# Designing a minibinder for a MoaD/ThiS family protein

The target is a bacterial MoaD/ThiS family protein.

Target sequence: MPVTIEIPTAFRRFTDGAPRVDCTASTVAEALDTLTKRFPGLSRHVRDDSGQIRQFLNIYLNEEDIRFLGGESCALREGDRVLLVPSIAGGSGGC

Starting binder sequence: SKEEAKEFKKLVKEFRSLVKEMKKLAKKLGDLYSEFIKNQEETLAEFEKEAPSPQSLKRARIYIKEAKKNVAVLEKEVKELESQ

Modelled complex:
């Protein structure tokens, strides 16, 4: 599915300044993996050493935090937008 | 549209307020969050230049939602520091 990944300002030094990256992916996980393969400098800012999404990165699909959509395994549709949002609130607990 | 431009301006103003609050709180914690605050200020500057659109409105709303949570985290950490 053709989708758009919106790159936060803090990460644009790793995408040659690009504010968004278009890719083809079936899941959020695949989109993230495609992104970090294309821009290897992002790898350590997106996933930790165990392969999990980093603690201080929240991911939105359209306007919904993916934790409410089944996590990174959630499916993508054509034209979906994936936002990478740096945050100190963390994802766990949400409170 | 005119409605979108008006709403986006309002959202950017709200985010600006939250970034100022986060910066004020973060200063009480030394330089622990200084890079995060710098990134939030850069994000705000980008919103201030951005043309309003359905997508920019959606993104601004998300950043406001996260900023409110970040303010709450910073408030808690400041209270804990001040109680020592």
């Amino acid at each position: 599915m053709p989708v758009t990944i919106e790159i936060p300002t803090a990460f644009r030094r790793f995408t040659d300044g690009a504010p968004r990256v278009d890719c083809t992916a079936s899941t959020v996980a695949e989109a993230l993996d495609t992104l970090t393969k294309r821009f290897p400098g992002l790898s350590r800012h997106v996933r930790d050493d165990s392969g999990q999404i980093r603690q201080f990165l929240n991911i939105y699909l359209n306007e919904e935090d993916i934790r409410f959509l089944g996590g990174e395994s959630c499916a993508l549709r054509e034209g979906d937008r994936v936002l990478l949002v740096p945050s100190i609130a963390g994802g766990s607990g949400g409170c | 549209s005119k409605e979108e431009a008006k709403e986006f301006k309002k959202l950017v103003k709200e985010f600006r307020s939250l970034v100022k609050e986060m910066k004020k709180l973060a200063k009480k914690l030394g330089d622990l969050y200084s890079e995060f605050i710098k990134n939030q200020e850069e994000t705000l500057a980008e919103f201030e230049k951005e043309a309003p659109s359905p997508q920019s409105l959606k993104r601004a709303r998300i950043y406001i939602k996260e900023a409110k949570k970040n303010v709450a985290v910073l408030e808690k950490e400041v209270k804990e520091l001040e109680s020592q």

All structures and outcomes described here are computed predictions, and none comes from an experiment.

## The surface around target Glu63, Tyr60 and Arg81

Q: Binder Lys58 rests against target Glu63. How does arginine in place of Lys58 compare with the starting design, the first baseline?

A: The two rank about the same, so lysine stays. Arginine keeps the Glu63 contact but also comes near target Arg81, so attraction and repulsion may offset each other.

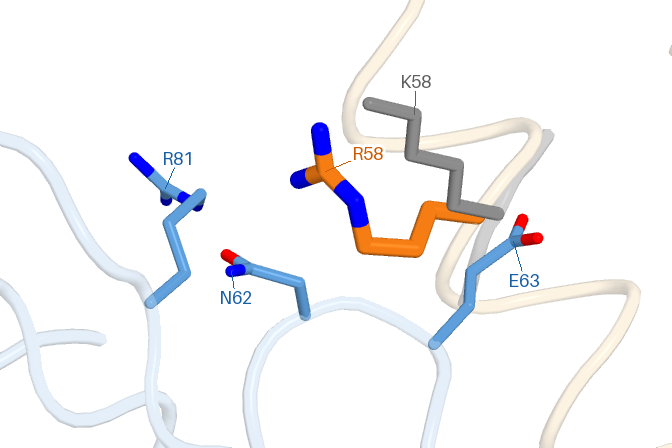
Arginine in place of Lys58 beside target Asn62, Glu63 and Arg81, with the old side chain gray, the new one orange and target residues blue. The close-ups each come from a single predicted structure, whose polar contacts are dashed; the text counts only contacts that most of the models share.

Q: A variant has arginine in place of Tyr33 and of Glu66, and leucine in place of Arg59 and of Val73. Tyr33 touches target Ile88, Val73 touches target Ala89, Arg59 forms a salt bridge with target Glu6, and Glu66 hydrogen-bonds to target Asn58, Tyr60 and Ser87. How does it fare?

A: It ranks far lower and is dropped. The calculation cannot place it reliably, so its contacts are unknown. Removing a salt bridge while reversing the charge at position 66 plausibly contributes.

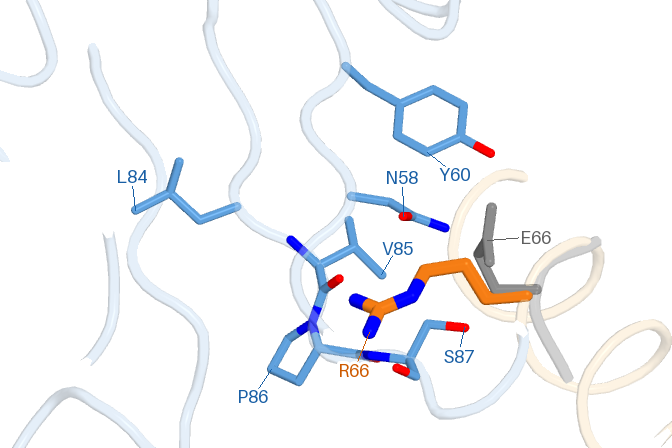
Arginine in place of Glu66, overlaid on the earlier design's pose near target Asn58, Tyr60, Val85 and Ser87.

Q: What follows from lysine in place of Arg16, glutamate in place of Met22, leucine in place of Gln55 and isoleucine in place of Val71? Of these, only Gln55 steadily touches the target, at Arg81.

A: The variant ranks worse, and the baseline holds. Leu55 still meets target Arg81, but binder Arg59 loses contact with target Leu83. Leucine may suit these charged surroundings poorly, or glutamate at 22 may disturb the binder's fold.

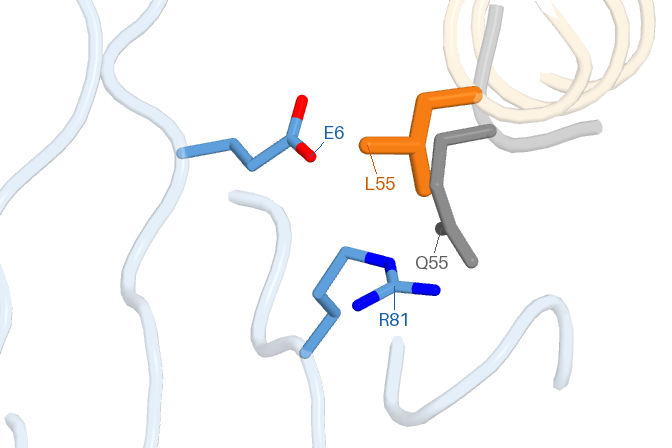
Leucine in place of Gln55, with target Glu6 and Arg81.

Q: Consider asparagine in place of Gln55, arginine in place of Lys58 and histidine in place of Glu77. Gln55 touches target Arg81, Lys58 touches target Glu63, and Glu77 has no lasting target contact. Where does this variant rank?

A: It ranks higher, and all three mutations enter the baseline. Asn55 hydrogen-bonds to target Glu6 and Arg81, while Arg58 lies against target Asn62, Glu63 and Arg81. Binder Arg61 gains a salt bridge with target Glu63, though binder Arg59 leaves target Leu83. Since Arg58 alone is neutral, the Asn55 bonds are a likely explanation, but their effect is not isolated.

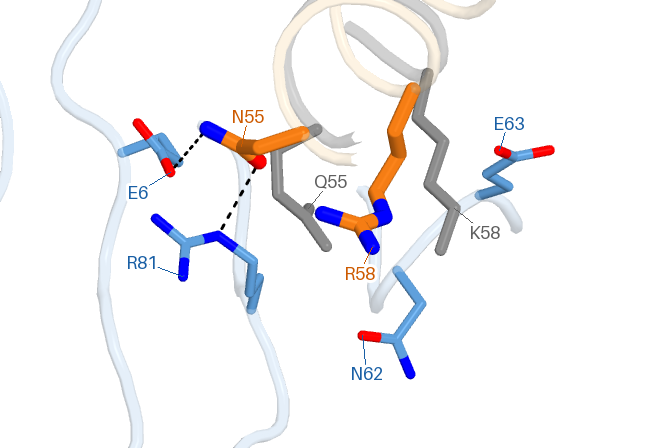
Arginine in place of Lys58 and asparagine in place of Gln55, with target Glu6, Asn62, Glu63 and Arg81.

## The target's Val85 strand and neighboring loops

Q: How does the binder respond to glycine in place of Asn39 and valine in place of both Ile64 and Glu66? Asn39 touches target Ala10, Ile64 has no steady target partner, and Glu66 bonds to target Asn58, Tyr60 and Ser87.

A: This variant underperforms in silico and is set aside. Val66 sits against target Tyr60 and Val85 without the hydrogen bonds, Gly39 only grazes target Ala10, and binder Lys65 loses its contact with target Tyr60. Glycine tends to destabilize helices, so the cost need not come from position 66.

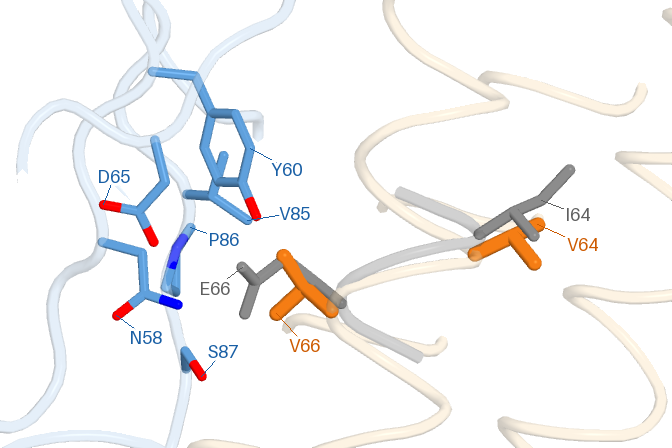
Valine in place of Glu66 and of Ile64, with target Asn58, Tyr60, Val85 and Ser87.

Q: Binder Tyr33 and Leu74 touch target Ile88, binder Asn39 meets target Ala10, and binder Gln40 brushes target Pro86. What happens with leucine in place of Tyr33 and of Asn39, arginine in place of Gln40 and alanine in place of Leu74?

A: The calculation strongly disfavors the combination, which is discarded. Both new leucines keep the old contacts, and Arg40 bonds to the backbone of target Pro86. However, Ala74 no longer reaches target Ile88, and binder Asn70 loses its hydrogen bonds to the backbone of target Ile88 and Ala89. A looser hold on this loop probably outweighs the gains.

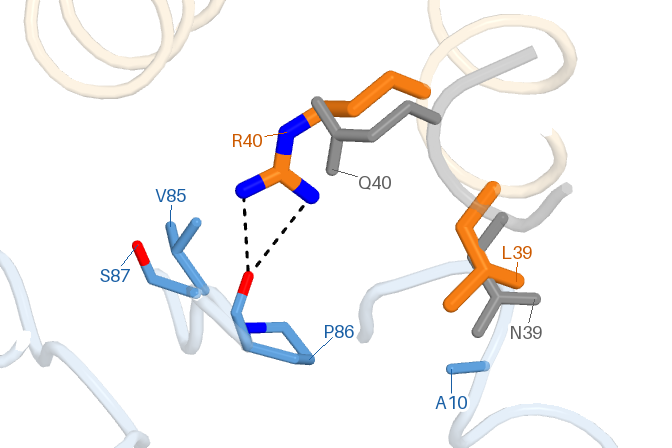
Arginine in place of Gln40 and leucine in place of Asn39, with target Ala10, Val85, Pro86 and Ser87.

Q: Binder Tyr63 lies over target Leu83 and Val85. What does valine in place of Tyr63 do?

A: The design ranks far worse, so tyrosine stays. Val63 makes no steady target contact, and the salt bridge from binder Arg61 to target Glu63 disappears. Valine is hydrophobic but apparently too short to cover this nonpolar patch.

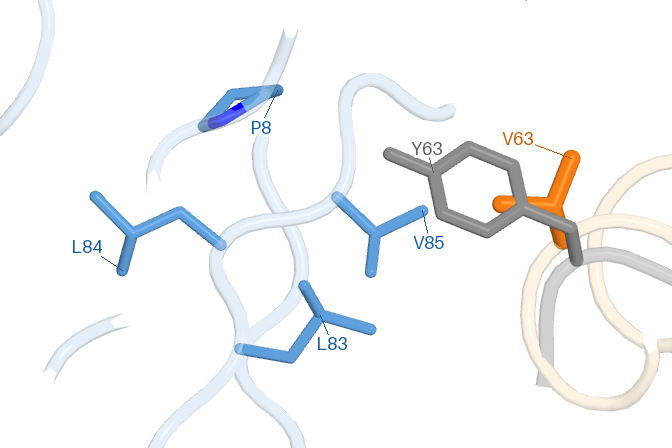
Valine in place of Tyr63, with target Pro8, Leu83, Leu84 and Val85.

Q: A variant carries valine in place of Phe36, serine in place of Glu42 and tyrosine in place of Asn55. Phe36 rests on target Ser87 and Ile88, Glu42 skims target Thr9, and Asn55 bonds to target Glu6 and Arg81. How does it compare?

A: It ranks much lower and is not kept. All three new residues touch the same partners, and binder Tyr33 and Asn39 even gain contacts. Yet the hydrogen bonds at 55 vanish, as does binder Arg61's salt bridge. Those losses and the smaller side chain at 36 may account for the drop.

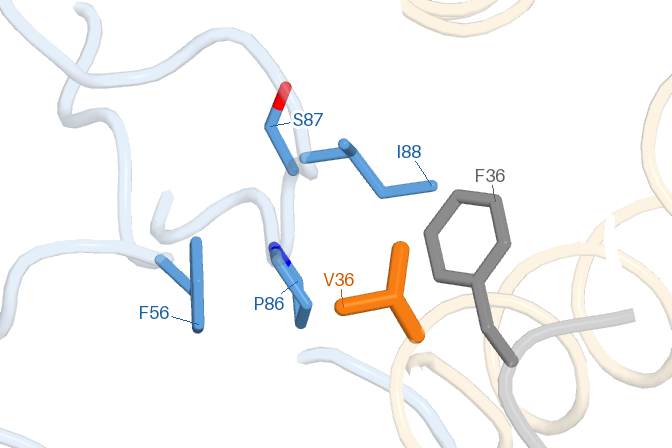
Valine in place of Phe36, with target Phe56, Pro86, Ser87 and Ile88.

## The interface edges and the binder's first helix

Q: Binder Lys65 leans on target Tyr60. What is the effect of valine in place of Lys65?

A: The ranking is essentially unchanged, and lysine remains. Val65 hardly reaches target Tyr60, which suggests that this particular contact contributes little.

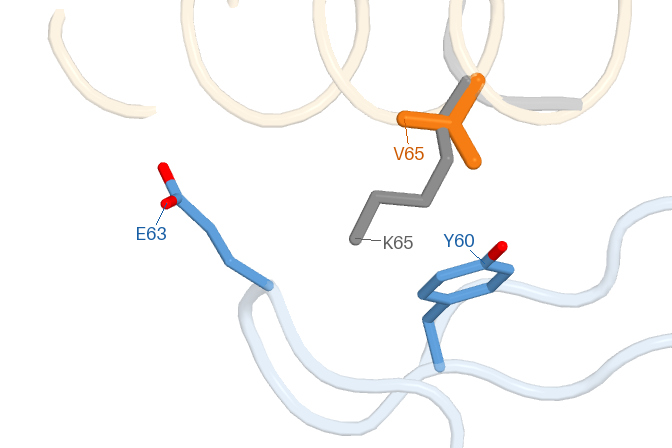
Valine in place of Lys65, with target Tyr60 and Glu63.

Q: Glu21, on the binder's first helix, has no steady contact with the target. How does lysine in place of Glu21 fare?

A: It outperforms the baseline in silico and is carried forward. Lys21 also stays clear of the target. Elsewhere, binder Arg59 gains a salt bridge with target Glu6 and contact with target Leu83, while binder Asn55 loses its bond to that glutamate. The effect is presumably indirect, since no contact at 21 explains it.

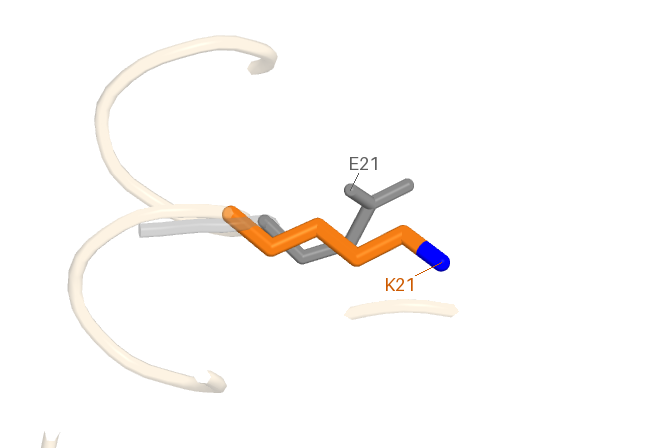
Lysine in place of Glu21, with no target residue near enough to draw.

Q: Take tryptophan in place of Phe36 and of Ile62, glutamine in place of Glu42 and aspartate in place of Glu46. Phe36 touches target Ser87 and Ile88, and Ile62 touches target Tyr60, Glu63 and Leu83. Glu42 grazes target Thr9, and Glu46 forms a salt bridge with target Arg12. What results?

A: The variant ranks far worse and is dropped, with no dependable placement on the target. The tryptophans may be too bulky, and aspartate may be too short to reach target Arg12.

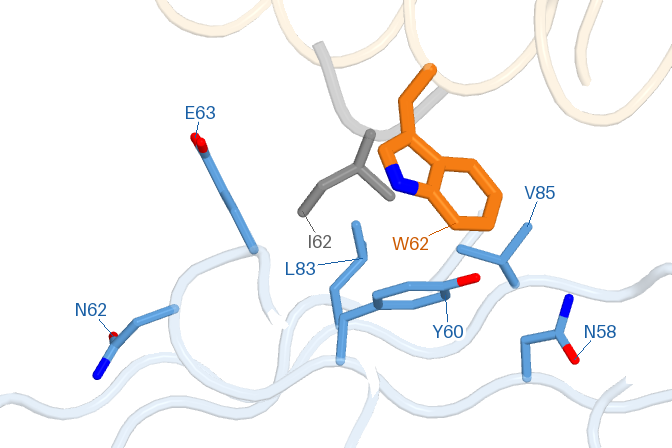
Tryptophan in place of Ile62, with target Tyr60, Glu63, Leu83 and Val85.

Q: Binder Lys10, also on the first helix, lacks a steady target partner. What about arginine in place of Lys10?

A: It ranks about level with the baseline, which stands. Arg10 likewise stays off the target, and preserving the charge probably leaves little to change.

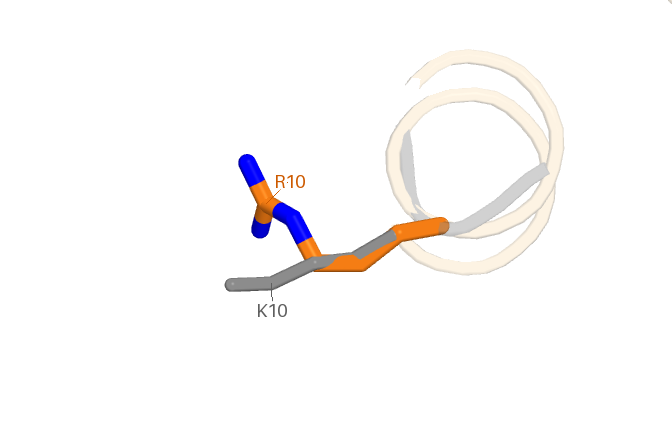
Arginine in place of Lys10, with no target residue close enough to show.

## The nonpolar patch around target Tyr60, Leu83 and Val85

Q: A variant combines asparagine in place of Glu42, valine in place of Ala60 and of Glu66, and tryptophan in place of Tyr63. Glu42 skims target Thr9, Ala60 has no steady target contact, Tyr63 covers target Leu83 and Val85, and Glu66 bonds to target Asn58, Tyr60 and Ser87. How does it rank?

A: The calculation favors it, and all four mutations join the baseline. Trp63 covers target Pro8 and Val85, and Val66 meets target Tyr60 and Val85, while positions 42 and 60 gain no contacts. Binder Asn55 bonds to target Glu6 again and binder Arg58 bonds to the backbone of target Asn62, though binder Arg61 loses its salt bridge.

Nonpolar packing, with the removal of a negative charge near target Asp65, may repay the lost Glu66 bonds. Val66 also appears in an earlier, lower-ranking variant, so it cannot take the credit alone.

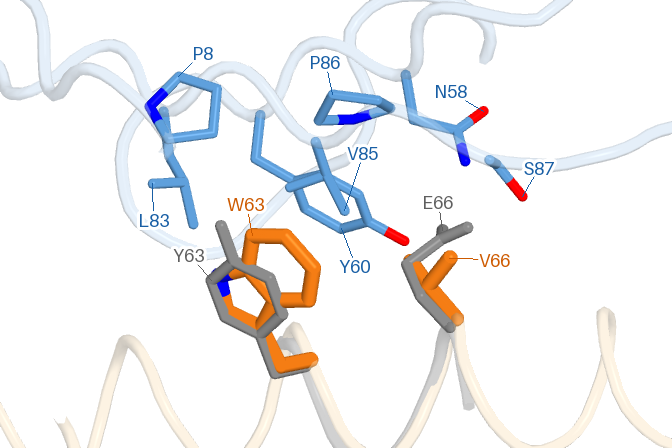
Valine in place of Glu66 and tryptophan in place of Tyr63, with target Pro8, Tyr60, Leu83 and Val85.

Q: What comes of glutamine in place of Asn42, glutamate in place of Asn55, asparagine in place of Ile62 and leucine in place of Trp63? In that order, the old residues graze target Thr9, bond to target Glu6 and Arg81, touch target Tyr60 and Leu83, and cover target Pro8 and Val85.

A: The design underperforms by a wide margin in silico and is discarded. Its position on the target is uncertain. Likely costs include a polar residue on the nonpolar patch, the missing aromatic ring and a negative charge beside target Glu6.

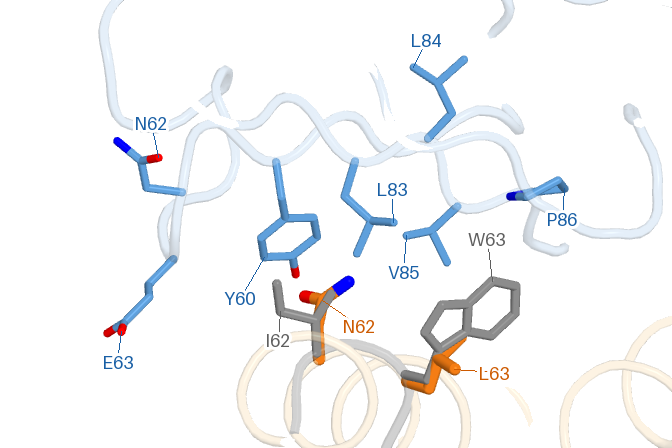
Leucine in place of Trp63 and asparagine in place of Ile62, overlaid on the earlier design's pose near target Tyr60, Leu83 and Val85.

Q: Binder Val66 sits against target Tyr60 and Val85. How does leucine in place of Val66 compare?

A: Leucine ranks lower, so valine stays. Leu66 keeps both contacts and adds target Asn58, but binder Asn70 loses its hydrogen bond to target Ser87. The longer nonpolar side chain may nudge the helix out of alignment with that loop.

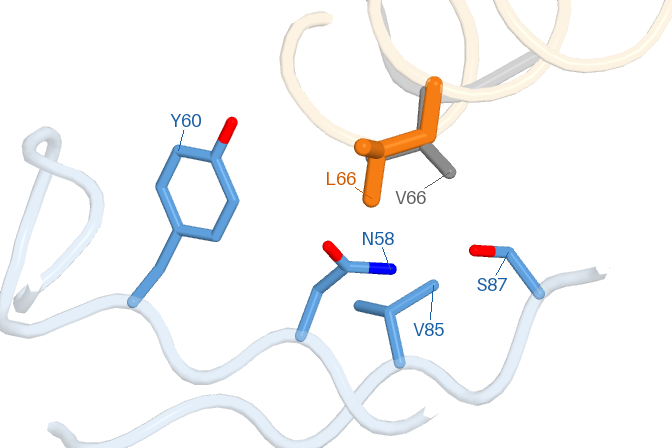
Leucine in place of Val66, with target Asn58, Tyr60, Val85 and Ser87.

Q: Binder Glu46 and Arg59 form salt bridges with target Arg12 and Glu6, respectively, while binder Ile62 and Val66 both touch target Tyr60. What happens with histidine in place of Glu46, valine in place of Arg59, tyrosine in place of Ile62 and alanine in place of Val66?

A: This variant is heavily disfavored by the calculation, and the baseline holds. No trustworthy model of the complex emerges. Removing both salt bridges while reshaping the nonpolar core is a plausible cause.

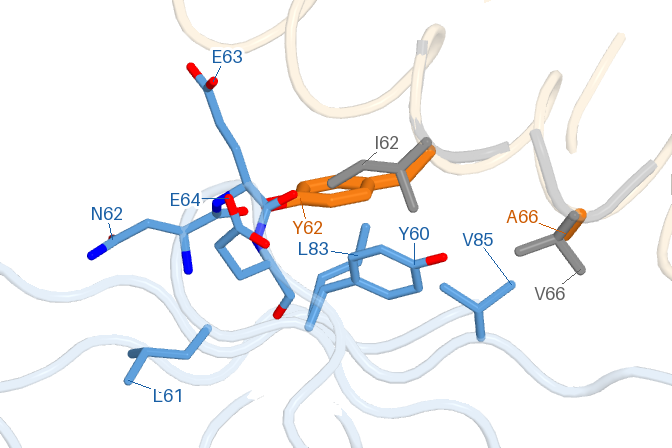
Tyrosine in place of Ile62 and alanine in place of Val66, overlaid on the earlier design's pose near target Tyr60, Glu63, Leu83 and Val85.

## The whole interface

The best design ranks far higher than the start, and its interface is predicted with confidence. Its mutations give it Lys21, Asn42, Asn55, Arg58, Val60, Trp63, Val66 and His77.

Final binder sequence: SKEEAKEFKKLVKEFRSLVKKMKKLAKKLGDLYSEFIKNQENTLAEFEKEAPSPNSLRRVRIWIKVAKKNVAVLEKHVKELESQ

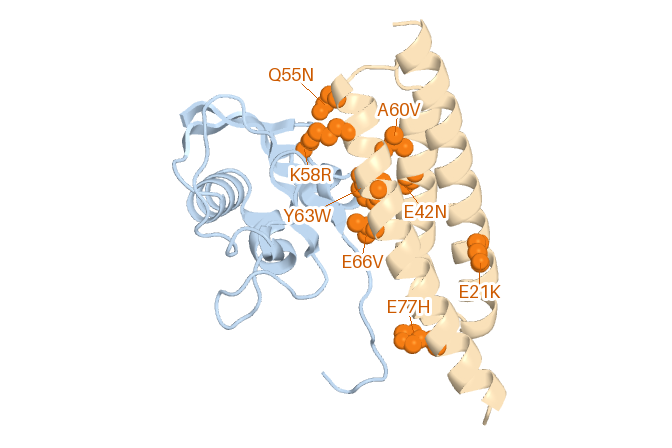
The final complex, with the target pale blue, the binder pale orange and side chains that differ from the start as orange spheres.

The predictions favor a binder whose third helix covers target Pro8, Tyr60, Leu83 and Val85 with nonpolar side chains: isoleucine at 62, a large aromatic at 63 and compact valine at 66. Single mutations argue against valine at 63 and leucine at 66, whereas position 65 accepts lysine or valine.

Around this core, the favored designs match the target's polar groups. Binder Asn55 bonds to target Glu6 and Arg81, binder Arg58 and Arg59 pair with target Glu6, and binder Glu46 pairs with target Arg12. Binder Tyr33, Phe36, Val73 and Leu74 surround target Ile88, while binder Asn70 hydrogen-bonds to the same loop. Support for these positions is less direct, coming largely from modelled contacts and combined mutations. The predictions advise against combinations that strip away these salt bridges, shrink the side chains around target Ile88, or put a polar or bulky aromatic residue at binder position 62.